# Design review: a nanobody against a Rhodocyclales flavin reductase like protein

The target is a flavin reductase like domain-containing protein from Rhodocyclales.

Target sequence: MTRTTRSPETDNPEPFPFEQAGSTGDAQRDLRVALGRFPTGVAVITALDADGLAIGLTVSSFNSVSLDPPLVVWSLQLSSRHLTTFETTQGYAINILSQAQAEVSNLFASSLDNAFDAVAWAPGLGGVPLLAGCCAWFEVDNFQQLDGGDHRLYLGKVRRFAADPSPAPLVFHDGDYAALR

Starting nanobody (VHH), numbered sequentially along the chain: AVQLQASGGGFVQPGGSLRLSCAASGFTVSKALMGWFRQAPGKEREFVSYIIGSGAFTYYEDSVKGRFTISRDNSKNTVYLQMNSLRAEDTATYYCAAEILEDPGDDDKELDYWGQGTQVTVSS

In silico complex, binder last:
Amino acid sequence: MTRTTRSPETDNPEPFPFEQAGSTGDAQRDLRVALGRFPTGVAVITALDADGLAIGLTVSSFNSVSLDPPLVVWSLQLSSRHLTTFETTQGYAINILSQAQAEVSNLFASSLDNAFDAVAWAPGLGGVPLLAGCCAWFEVDNFQQLDGGDHRLYLGKVRRFAADPSPAPLVFHDGDYAALR
Amino acid sequence: AVQLQASGGGFVQPGGSLRLSCAASGFTVSKALMGWFRQAPGKEREFVSYIIGSGAFTYYEDSVKGRFTISRDNSKNTVYLQMNSLRAEDTATYYCAAEILEDPGDDDKELDYWGQGTQVTVSS
């Protein structure tokens, strides 16, 4: 079985529509559209800044990495106003949003400085906020940071976690919120 | 093109009421942070009120809390500011503004779009 000119790969002349990729002339937007085909959960990362004030930001980049040690990953834009907080913080929390929390996602995706006045929360480890109504919570140490182009990857080592199986999760797909089922 | 058109300003006596409107085109107000700001002559533009998403979250500057109410009508793609118990110090040009919320994790956006102002004058 050869993989060259007359191998089984020629059974289908074209496995996907290459001609449509980049056809809009905006390669970054085309890439974002393609990335959006992958459905994700939605999380709010919460921390305390250098002054001890609560901050939070919405991400769709949360994923698991390892069970032993227990590691998770997410990424932050290098242009983020929160970059300096995450350069120095020892720990933070990851709040996995439920389907009912689409507006909480919007709130923490916005430029508002007073988001924590609008949501119910309680202090977790080190005073780091934990948002009410989530599907799961991860309280993590700031374990490692890695370069990721225009983002920085954050590996968190999980110190404490909880899950609530009753609410359905919030999903993000094709640039919009979606629901399971 | 994104456009915001503010209207409903006017002259009113102290204690009176006005309702401002901000009609949006080029985006859906339910997918945006919508805000009202005001600027009196010789002063910095100041925050008045925000409404975000479905309207579950609203915010007010302390001096207007309890007197002003922000709301929206999705069928008209319009945001309102109901101003009650108006005082002379509420005299200003009022502007509506929007931050479109497209992607999770993009927290660097300022309010991106501004309407033309509408004048509110409160005088005895």
């Amino acid at each position: 079985m050869t993989r060259t000119t007359r191998s089984p790969e020629t059974d289908n002349p074209e496995p996907f529509p290459f001609e449509q990729a980049g056809s809009t002339g905006d390669a970054q937007r085309d890439l974002r559209v393609a990335l959006g085909r992958f459905p994700t959960g939605v999380a709010v990362i919460t921390a305390l800044d250098a002054d001890g004030l609560a901050i939070g930001l919405t991400v769709s980049s949360f994923n698991s990495v390892s069970l032993d040690p227990p590691l998770v990953v997410w990424s932050l834009q290098l242009s983020s106003r929160h970059l300096t907080t995450f350069e120095t913080t020892q720990g933070y929390a990851i709040n996995i949003l439920s389907q009912a929390q689409a507006e909480v996602s919007n709130l923490f995706a916005s430029s508002l400085d007073n988001a924590f006045d609008a949501v119910a929360w309680a202090p977790g480890l080190g005073g780091v906020p934990l948002l009410a109504g989530c599907c799961a919570w991860f309280e993590v140490d700031n374990f490692q940071q890695l370069d990721g182009g225009d983002h920085r990857l954050y590996l968190g080592k999980v110190r404490r976690f909880a899950a609530d199986p009753s609410p359905a999760p919030l999903v993000f797909h094709d640039g919009d919120y979606a629901a399971l089922r | 093109a994104v456009q915001l058109q503010a209207s409903g300003g006017g002259f009113v006596q102290p204690g009176g009421s006005l309702r401002l409107s901000c009609a949006a085109s080029g985006f859906t107000v339910s997918k945006a942070l919508m805000g009202w700001f005001r600027q009196a002559p010789g002063k910095e533009r100041e925050f008045v009120s925000y409404i975000i998403g479905s309207g579950a979250f609203t915010y007010y500057e302390d001096s207007v809390k309890g007197r002003f109410t922000i709301s929206r009508d999705n069928s008209k793609n319009t945001v309102y500011l109901q101003m009650n118990s108006l005082r002379a110090e509420d005299t200003a040009t009022y502007y509506c503004a929007a931050e479109i919320l497209e992607d999770p994790g993009d927290d660097d956006k300022e309010l991106d779009y501004w309407g033309q102002g509408t004048q509110v004058t409160v005088s005895s």

Every structure and binding outcome here is a computed prediction, and none is a measurement.

## 1. L33->H

The first step tries L33->H in the binder's CDR1, and the predicted verdict is a loss. Neither the starting design nor this variant settles into a reliable position on the target, so contacts cannot explain the difference. The starting design remains the current lead.

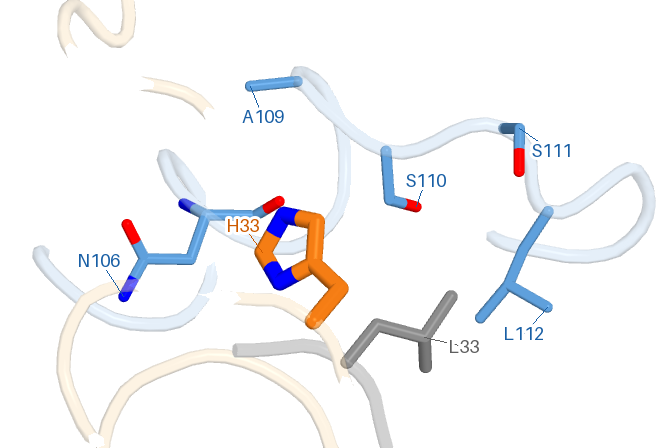
Binder replacement L33->H, with the old side chain in gray, the new one in orange and target residues N106, A109, S110, S111 and L112 in blue. Here and below, any dashes link polar atoms that lie close in one sampled model; only those that persist from model to model count as bonds in the text.

## 2. I52->H

I52->H, within CDR2 of the binder, is predicted to disfavor binding. An aliphatic side chain gives way to a more polar ring, but the binder's placement is uncertain with either, leaving no structural basis for an explanation. I52 stays.

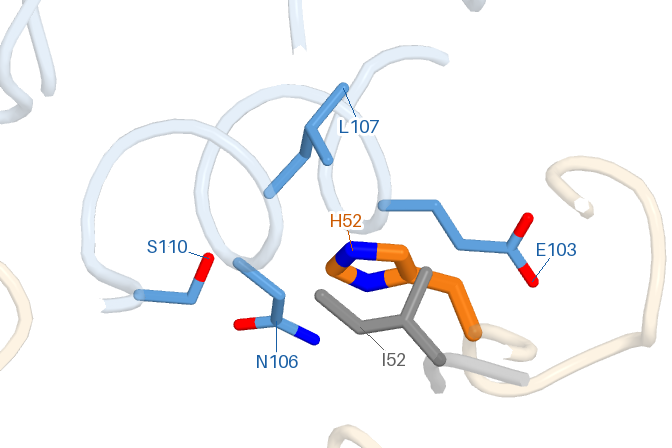
Binder replacement I52->H, with target E103, N106, L107 and S110.

## 3. S54->L

The takeaway for S54->L in CDR2 is that predicted binding improves greatly. The binder now adopts a credible pose, in which its L54 rests against E103 on a target helix and hydrogen-bonds to it through the backbone. That bond does not require leucine, so the larger side chain may help by settling the loop against the glutamate's nonpolar stem. This variant becomes the current lead.

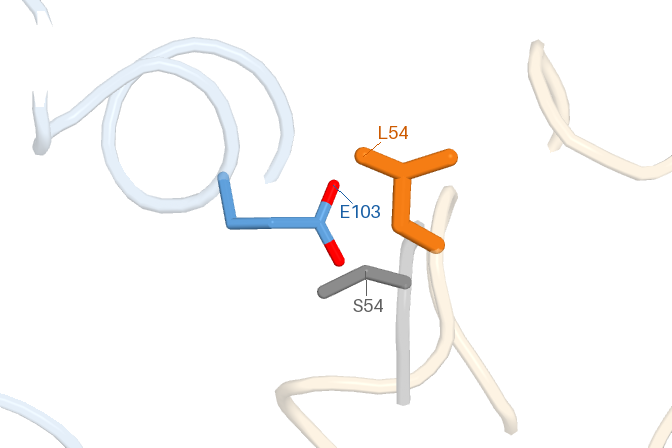
Binder replacement S54->L, with target E103.

## 4. D108->N/K109->R

As for D108->N/K109->R in CDR3, the binder is expected to bind about as well as before. Binder D108 lies against target S79, whereas the neutral asparagine finds no lasting partner. At binder position 109, lysine and arginine both only graze target S111. Little seems to depend on these particular side chains, and the pair is not kept.

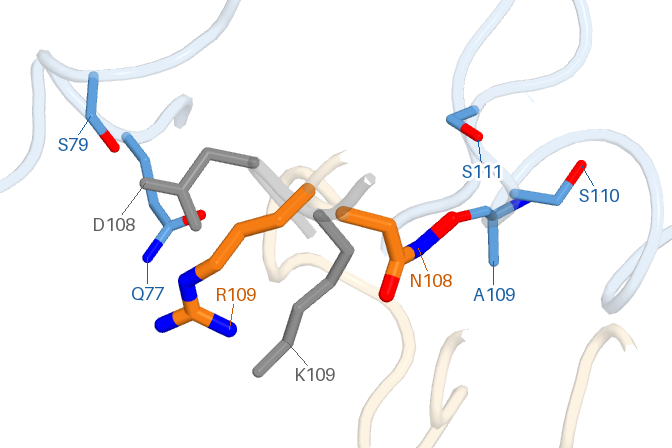
Binder replacements D108->N/K109->R, with target Q77, S79, A109, S110 and S111.

## 5. L111->F

L111->F in CDR3 makes no appreciable difference to modelled binding. Neither side chain keeps contact with the target. Elsewhere, binder D107 picks up packing with target L57 and a hydrogen bond to target S80, while binder Y59 loses touch with target L112 and N114. These indirect shifts may offset each other. The current lead is unchanged.

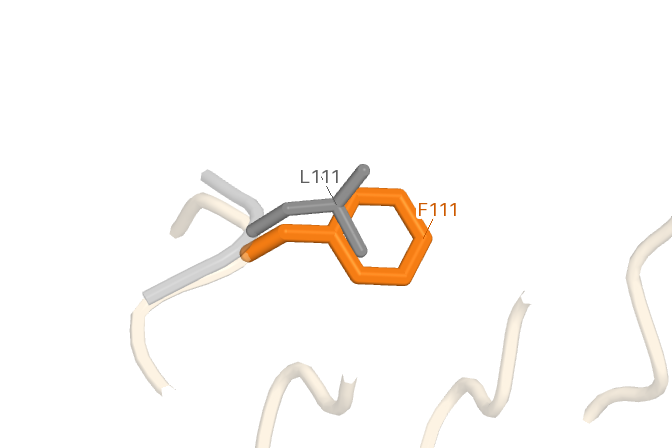
Binder replacement L111->F, with no target residue near enough to be drawn.

## 6. L54->K/D103->R

For the L54->K/D103->R variant, predicted affinity falls sharply relative to the current lead. In CDR2, binder K54 preserves the packing and backbone hydrogen bond with target E103. In CDR3, binder R103 still meets target F172 but loses the aspartate's salt bridge to target R32. Putting a positive charge near that arginine is a plausible cause, although the two replacements are not tested separately. Both are dropped.

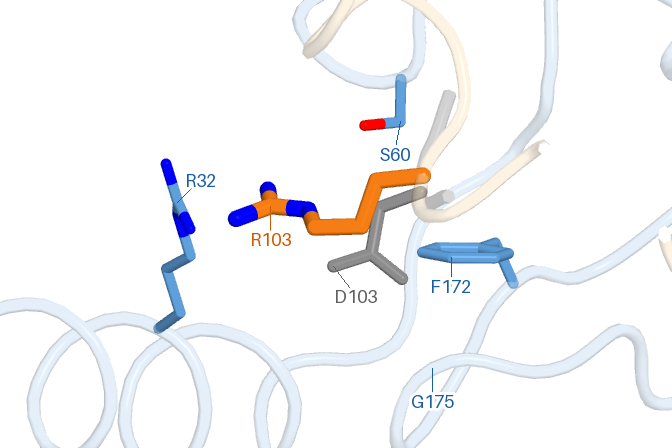
Binder replacement D103->R, with target R32, S60, F172 and G175.

## 7. G105->L

On G105->L in CDR3, the computed verdict is a loss. Binder G105 makes a backbone-to-backbone hydrogen bond with T58 on a target strand. Leucine instead contacts target L35 and bonds through its backbone to target H151, and neighboring binder P104 comes away from target T58. The branched, nonpolar side chain appears to draw the loop off the strand. The current lead keeps G105.

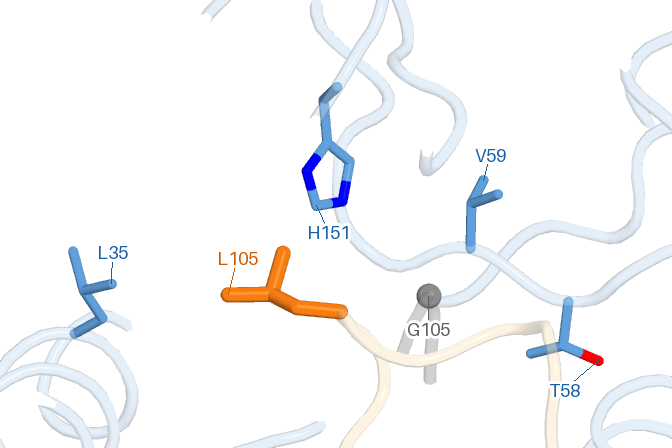
Binder replacement G105->L, with target L35, T58, V59 and H151.

## 8. Y59->P/D106->Y

Y59->P/D106->Y, spanning CDR2 and CDR3, is predicted to disfavor binding. Binder Y59 covers target L107, L112, N114 and A118, while proline only brushes N114. Binder G55 also loses its backbone hydrogen bond to target E103, and binder F57 its contact with target V104.

Binder Y106 reaches target R32 and H151, where the aspartate only skims target Q77, and binder G105 gains a backbone bond to that histidine. The disruption of CDR2 probably outweighs these additions, though neither replacement is isolated. Neither is kept.

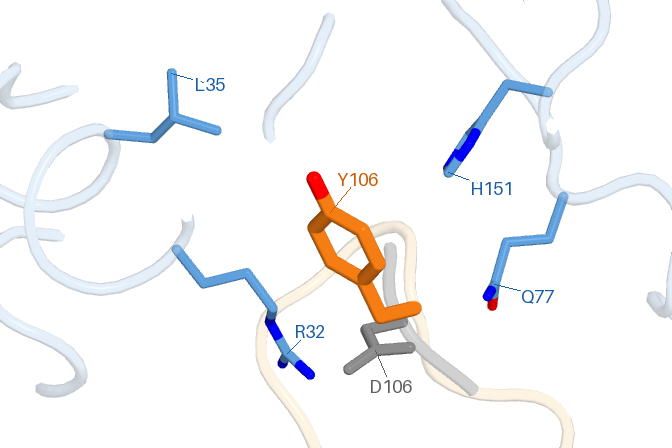
Binder replacement D106->Y, with target R32, L35, Q77 and H151.

## 9. Y59->F

For Y59->F in CDR2, the takeaway is that predicted binding improves. Phenylalanine covers the same target residues as tyrosine: L107, L112, N114 and A118. This largely nonpolar patch may prefer a ring without a hydroxyl, which is costly to remove from water. Binder D107 also gains a hydrogen bond to target S80, so the benefit may not be entirely local. F59 joins L54 in the current lead.

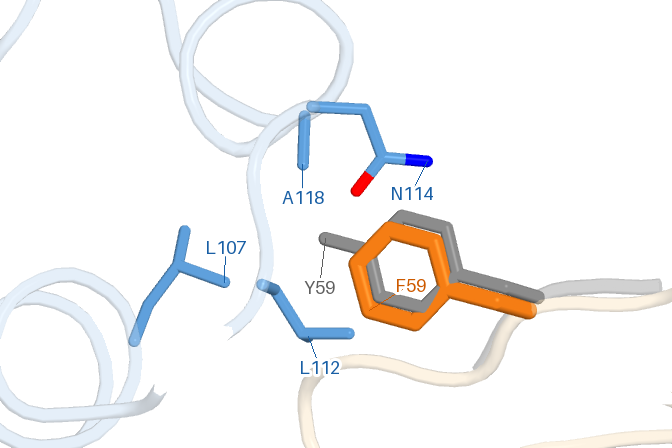
Binder replacement Y59->F, with target L107, L112, N114 and A118.

## 10. K31->G/A56->V

With K31->G/A56->V, the binder ends up binding far worse in the prediction. Glycine removes the CDR1 salt bridge from binder K31 to target D176. In CDR2, binder V56 retains alanine's packing and backbone bond with target E103. New contacts from binder D103 to target F172, and a salt bridge from binder D106 to target R32, do not compensate. The lost charge pair is a likely contributor, but a looser CDR1 or valine's bulk could also matter. Both replacements are discarded.

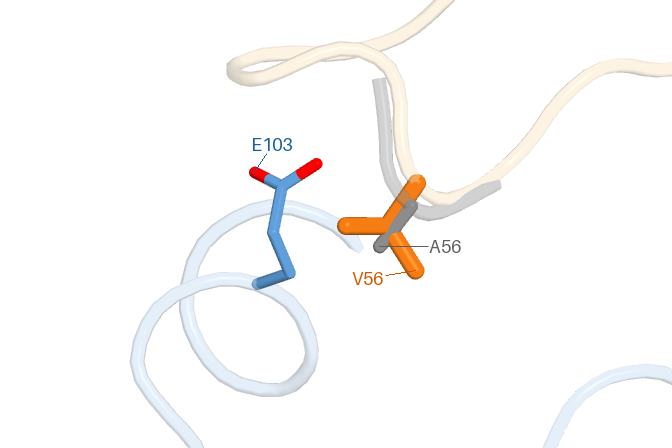
Binder replacement A56->V, with target E103.

## 11. K31->L

K31->L in CDR1 is expected to make the binder bind worse. Leucine sits against target D176 and Y177 but cannot pair with the aspartate's charge as lysine does. The loss comes even though binder E102 gains a salt bridge to target R32 and binder D107 gains contact with target Q77. This single replacement suggests that charge is worth more than nonpolar packing here, and K31 stays.

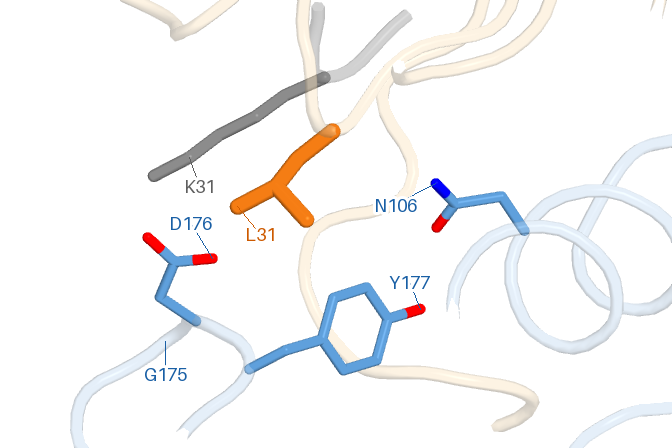
Binder replacement K31->L, with target N106, G175, D176 and Y177.

## 12. K31->R/L101->D

For K31->R/L101->D, computed affinity falls below that of the current lead. Binder R31 keeps the salt bridge to target D176, lies along target F172, D176 and Y177, and hydrogen-bonds to the backbone of target G175. In CDR3, binder L101 fits against target N106 and S110, whereas aspartate only just reaches target A109. The lost leucine packing looks the likelier cause, but the paired change leaves arginine's own effect unknown. Neither is carried forward.

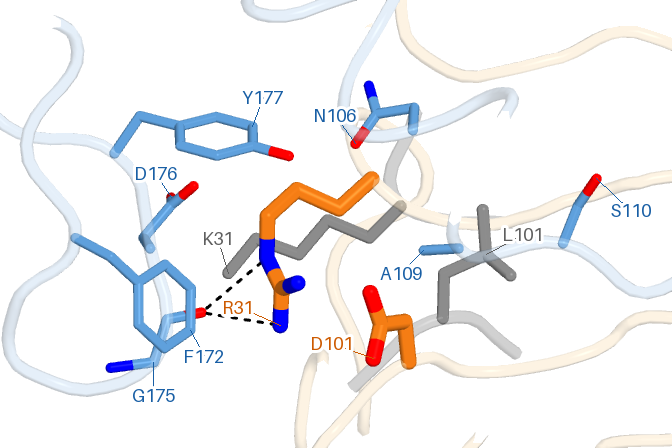
Binder replacements K31->R/L101->D, with target N106, A109, S110, F172, G175, D176 and Y177.

## 13. D108->N

D108->N, tried alone in CDR3, receives a neutral predicted verdict. The binder residue trades packing against target S79 for a backbone hydrogen bond to target Q77. Together with step 4, this suggests that the negative charge here is dispensable. The current lead retains D108.

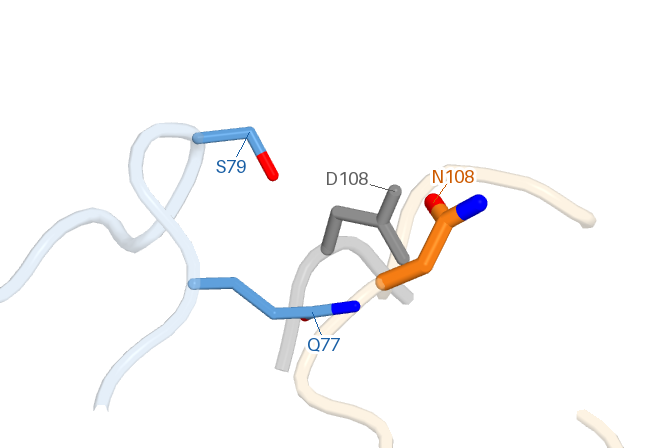
Binder replacement D108->N, with target Q77 and S79.

## 14. L33->I

L33->I within CDR1 disfavors binding in the model. The side chain's contact moves from target L112 to the more polar target S110. Binder L101 gains contact with target A109, but binder I52, P104 and D107 respectively lose packing with target L107, packing with target T58 and a hydrogen bond to target S80. Isoleucine branches closer to the backbone, and that difference in shape may shift how the whole binder sits. L33 is retained.

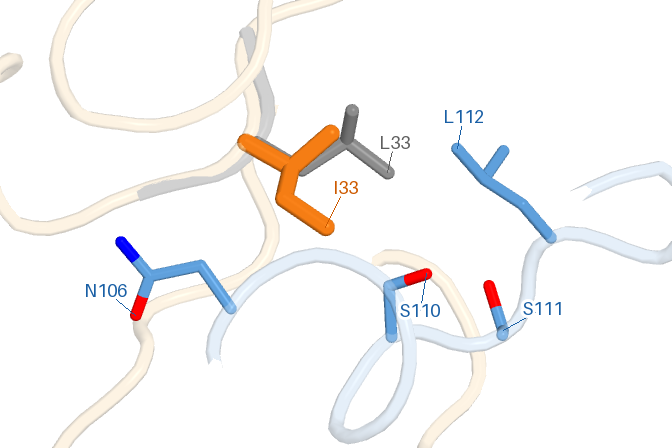
Binder replacement L33->I, with target N106, S110, S111 and L112.

## 15. F59->R

The takeaway for F59->R in CDR2 is that predicted binding deteriorates. The ring's packing with target L107, L112, N114 and A118 shrinks to a glancing contact with N114. Binder D107 also loses its packing and hydrogen bond with target S80, which binder D108 now touches. A flexible, charged side chain seems poorly suited to the nonpolar patch, which proline also leaves uncovered in step 8. F59 stays.

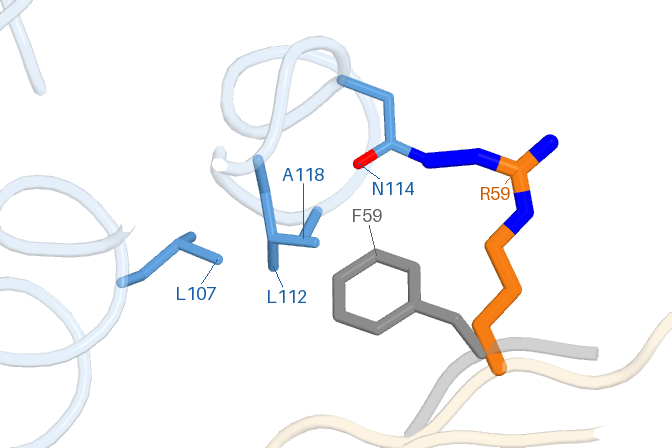
Binder replacement F59->R, with target L107, L112, N114 and A118.

## 16. I52->L/G105->D

As for I52->L/G105->D, the binder is predicted to end up binding better. In CDR2, binder L52 keeps contact with target N106 and L107 and exchanges target L112 for E103, while binder L54 extends to target A102. In CDR3, binder G105 only skims target T58, V59 and Q77, but aspartate nestles against target V59 and S60 and hydrogen-bonds to both the backbone and side chain of that serine.

Unlike the leucine of step 7, a short carboxylate can accept these bonds, which may explain its fit. Either replacement could account for the gain, and both enter the current lead.

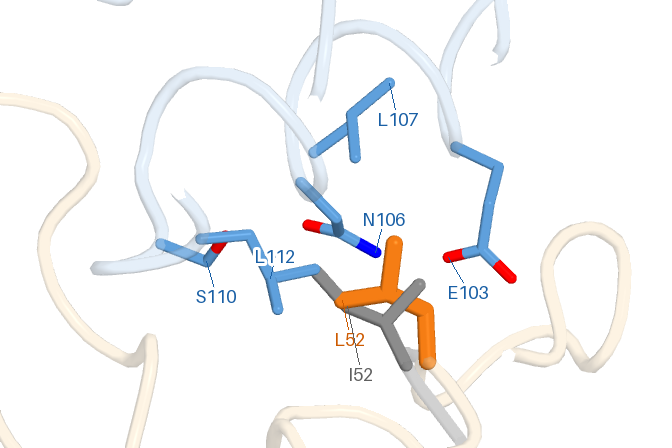
Binder replacement I52->L, with target E103, N106, L107, S110 and L112.

## 17. E102->D

E102->D in CDR3 leaves expected binding about the same. The replacement shortens the side chain and keeps its charge, and both versions make only marginal contact with target F172 and G175. With so little engagement, length appears to matter little. E102 remains.

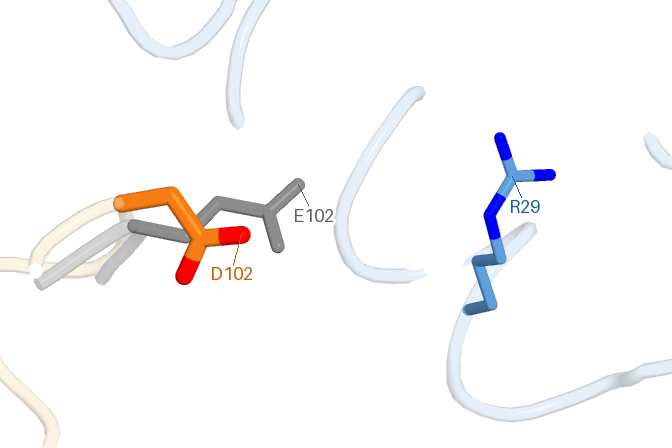
Binder replacement E102->D, with target R29.

## 18. L52->M/G53->K

For the L52->M/G53->K variant in CDR2, predicted affinity falls relative to the current lead. Binder M52 meets the same target residues as leucine: E103, N106 and L107. Binder G53 scarcely reaches target E103, whereas lysine presses against target N106, and binder L101 loses its own contact with that asparagine. Lysine may be crowding L101 out, although a cost from the more flexible methionine cannot be excluded. The pair is not kept.

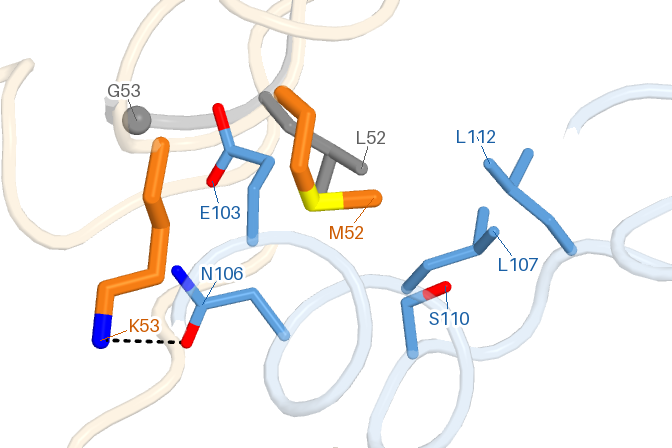
Binder replacements L52->M/G53->K, with target E103, N106, L107, S110 and L112.

## The resulting design

The best design overall comes from step 16 and carries I52->L/S54->L/Y59->F/G105->D. It is predicted to bind far better than the starting design, and its interface is modelled with confidence.

Final sequence: AVQLQASGGGFVQPGGSLRLSCAASGFTVSKALMGWFRQAPGKEREFVSYILGLGAFTFYEDSVKGRFTISRDNSKNTVYLQMNSLRAEDTATYYCAAEILEDPDDDDKELDYWGQGTQVTVSS

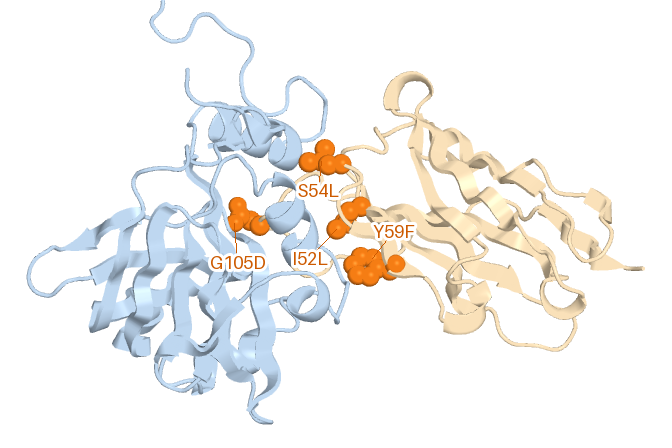
The whole final complex, with the target in pale blue, the binder in pale orange and the side chains that differ from the start as orange spheres.

## What this target wants from a binder

The predictions favor a nonpolar CDR2 laid against the target helix from A102 to L107. Leucine at binder position 54 brings the largest gain, and the backbone of binder residues 54 to 56 hydrogen-bonds to target E103. Binder L52 and F57 add packing along this helix. At binder position 59, an aromatic ring suits the patch formed by target L107, L112, N114 and A118, with phenylalanine preferred to tyrosine. Binder L33 and Y50 also meet target L112.

Around this core, the predictions favor matched polar partners: a positive side chain at binder position 31 for target D176, and aspartate at binder position 105 for target S60, though the latter is tested only alongside I52->L. In the final model, binder L101 rests against target N106 and S110, and binder P104 against target T58 and F172. Binder E99 hydrogen-bonds to target S111, and binder D107 to target Q77 and S80. Support for binder Y50, F57, E99, P104 and D107 comes from contacts alone, since none is varied.

On the binder, the predictions disfavor histidine or isoleucine at 33, histidine at 52, arginine at 59, and leucine at 31 or 105. Paired replacements also argue, less directly, against glycine at 31, lysine at 53, proline at 59, aspartate at 101 and arginine at 103. The conservative changes tried at binder positions 102, 108, 109 and 111 leave predicted binding about level.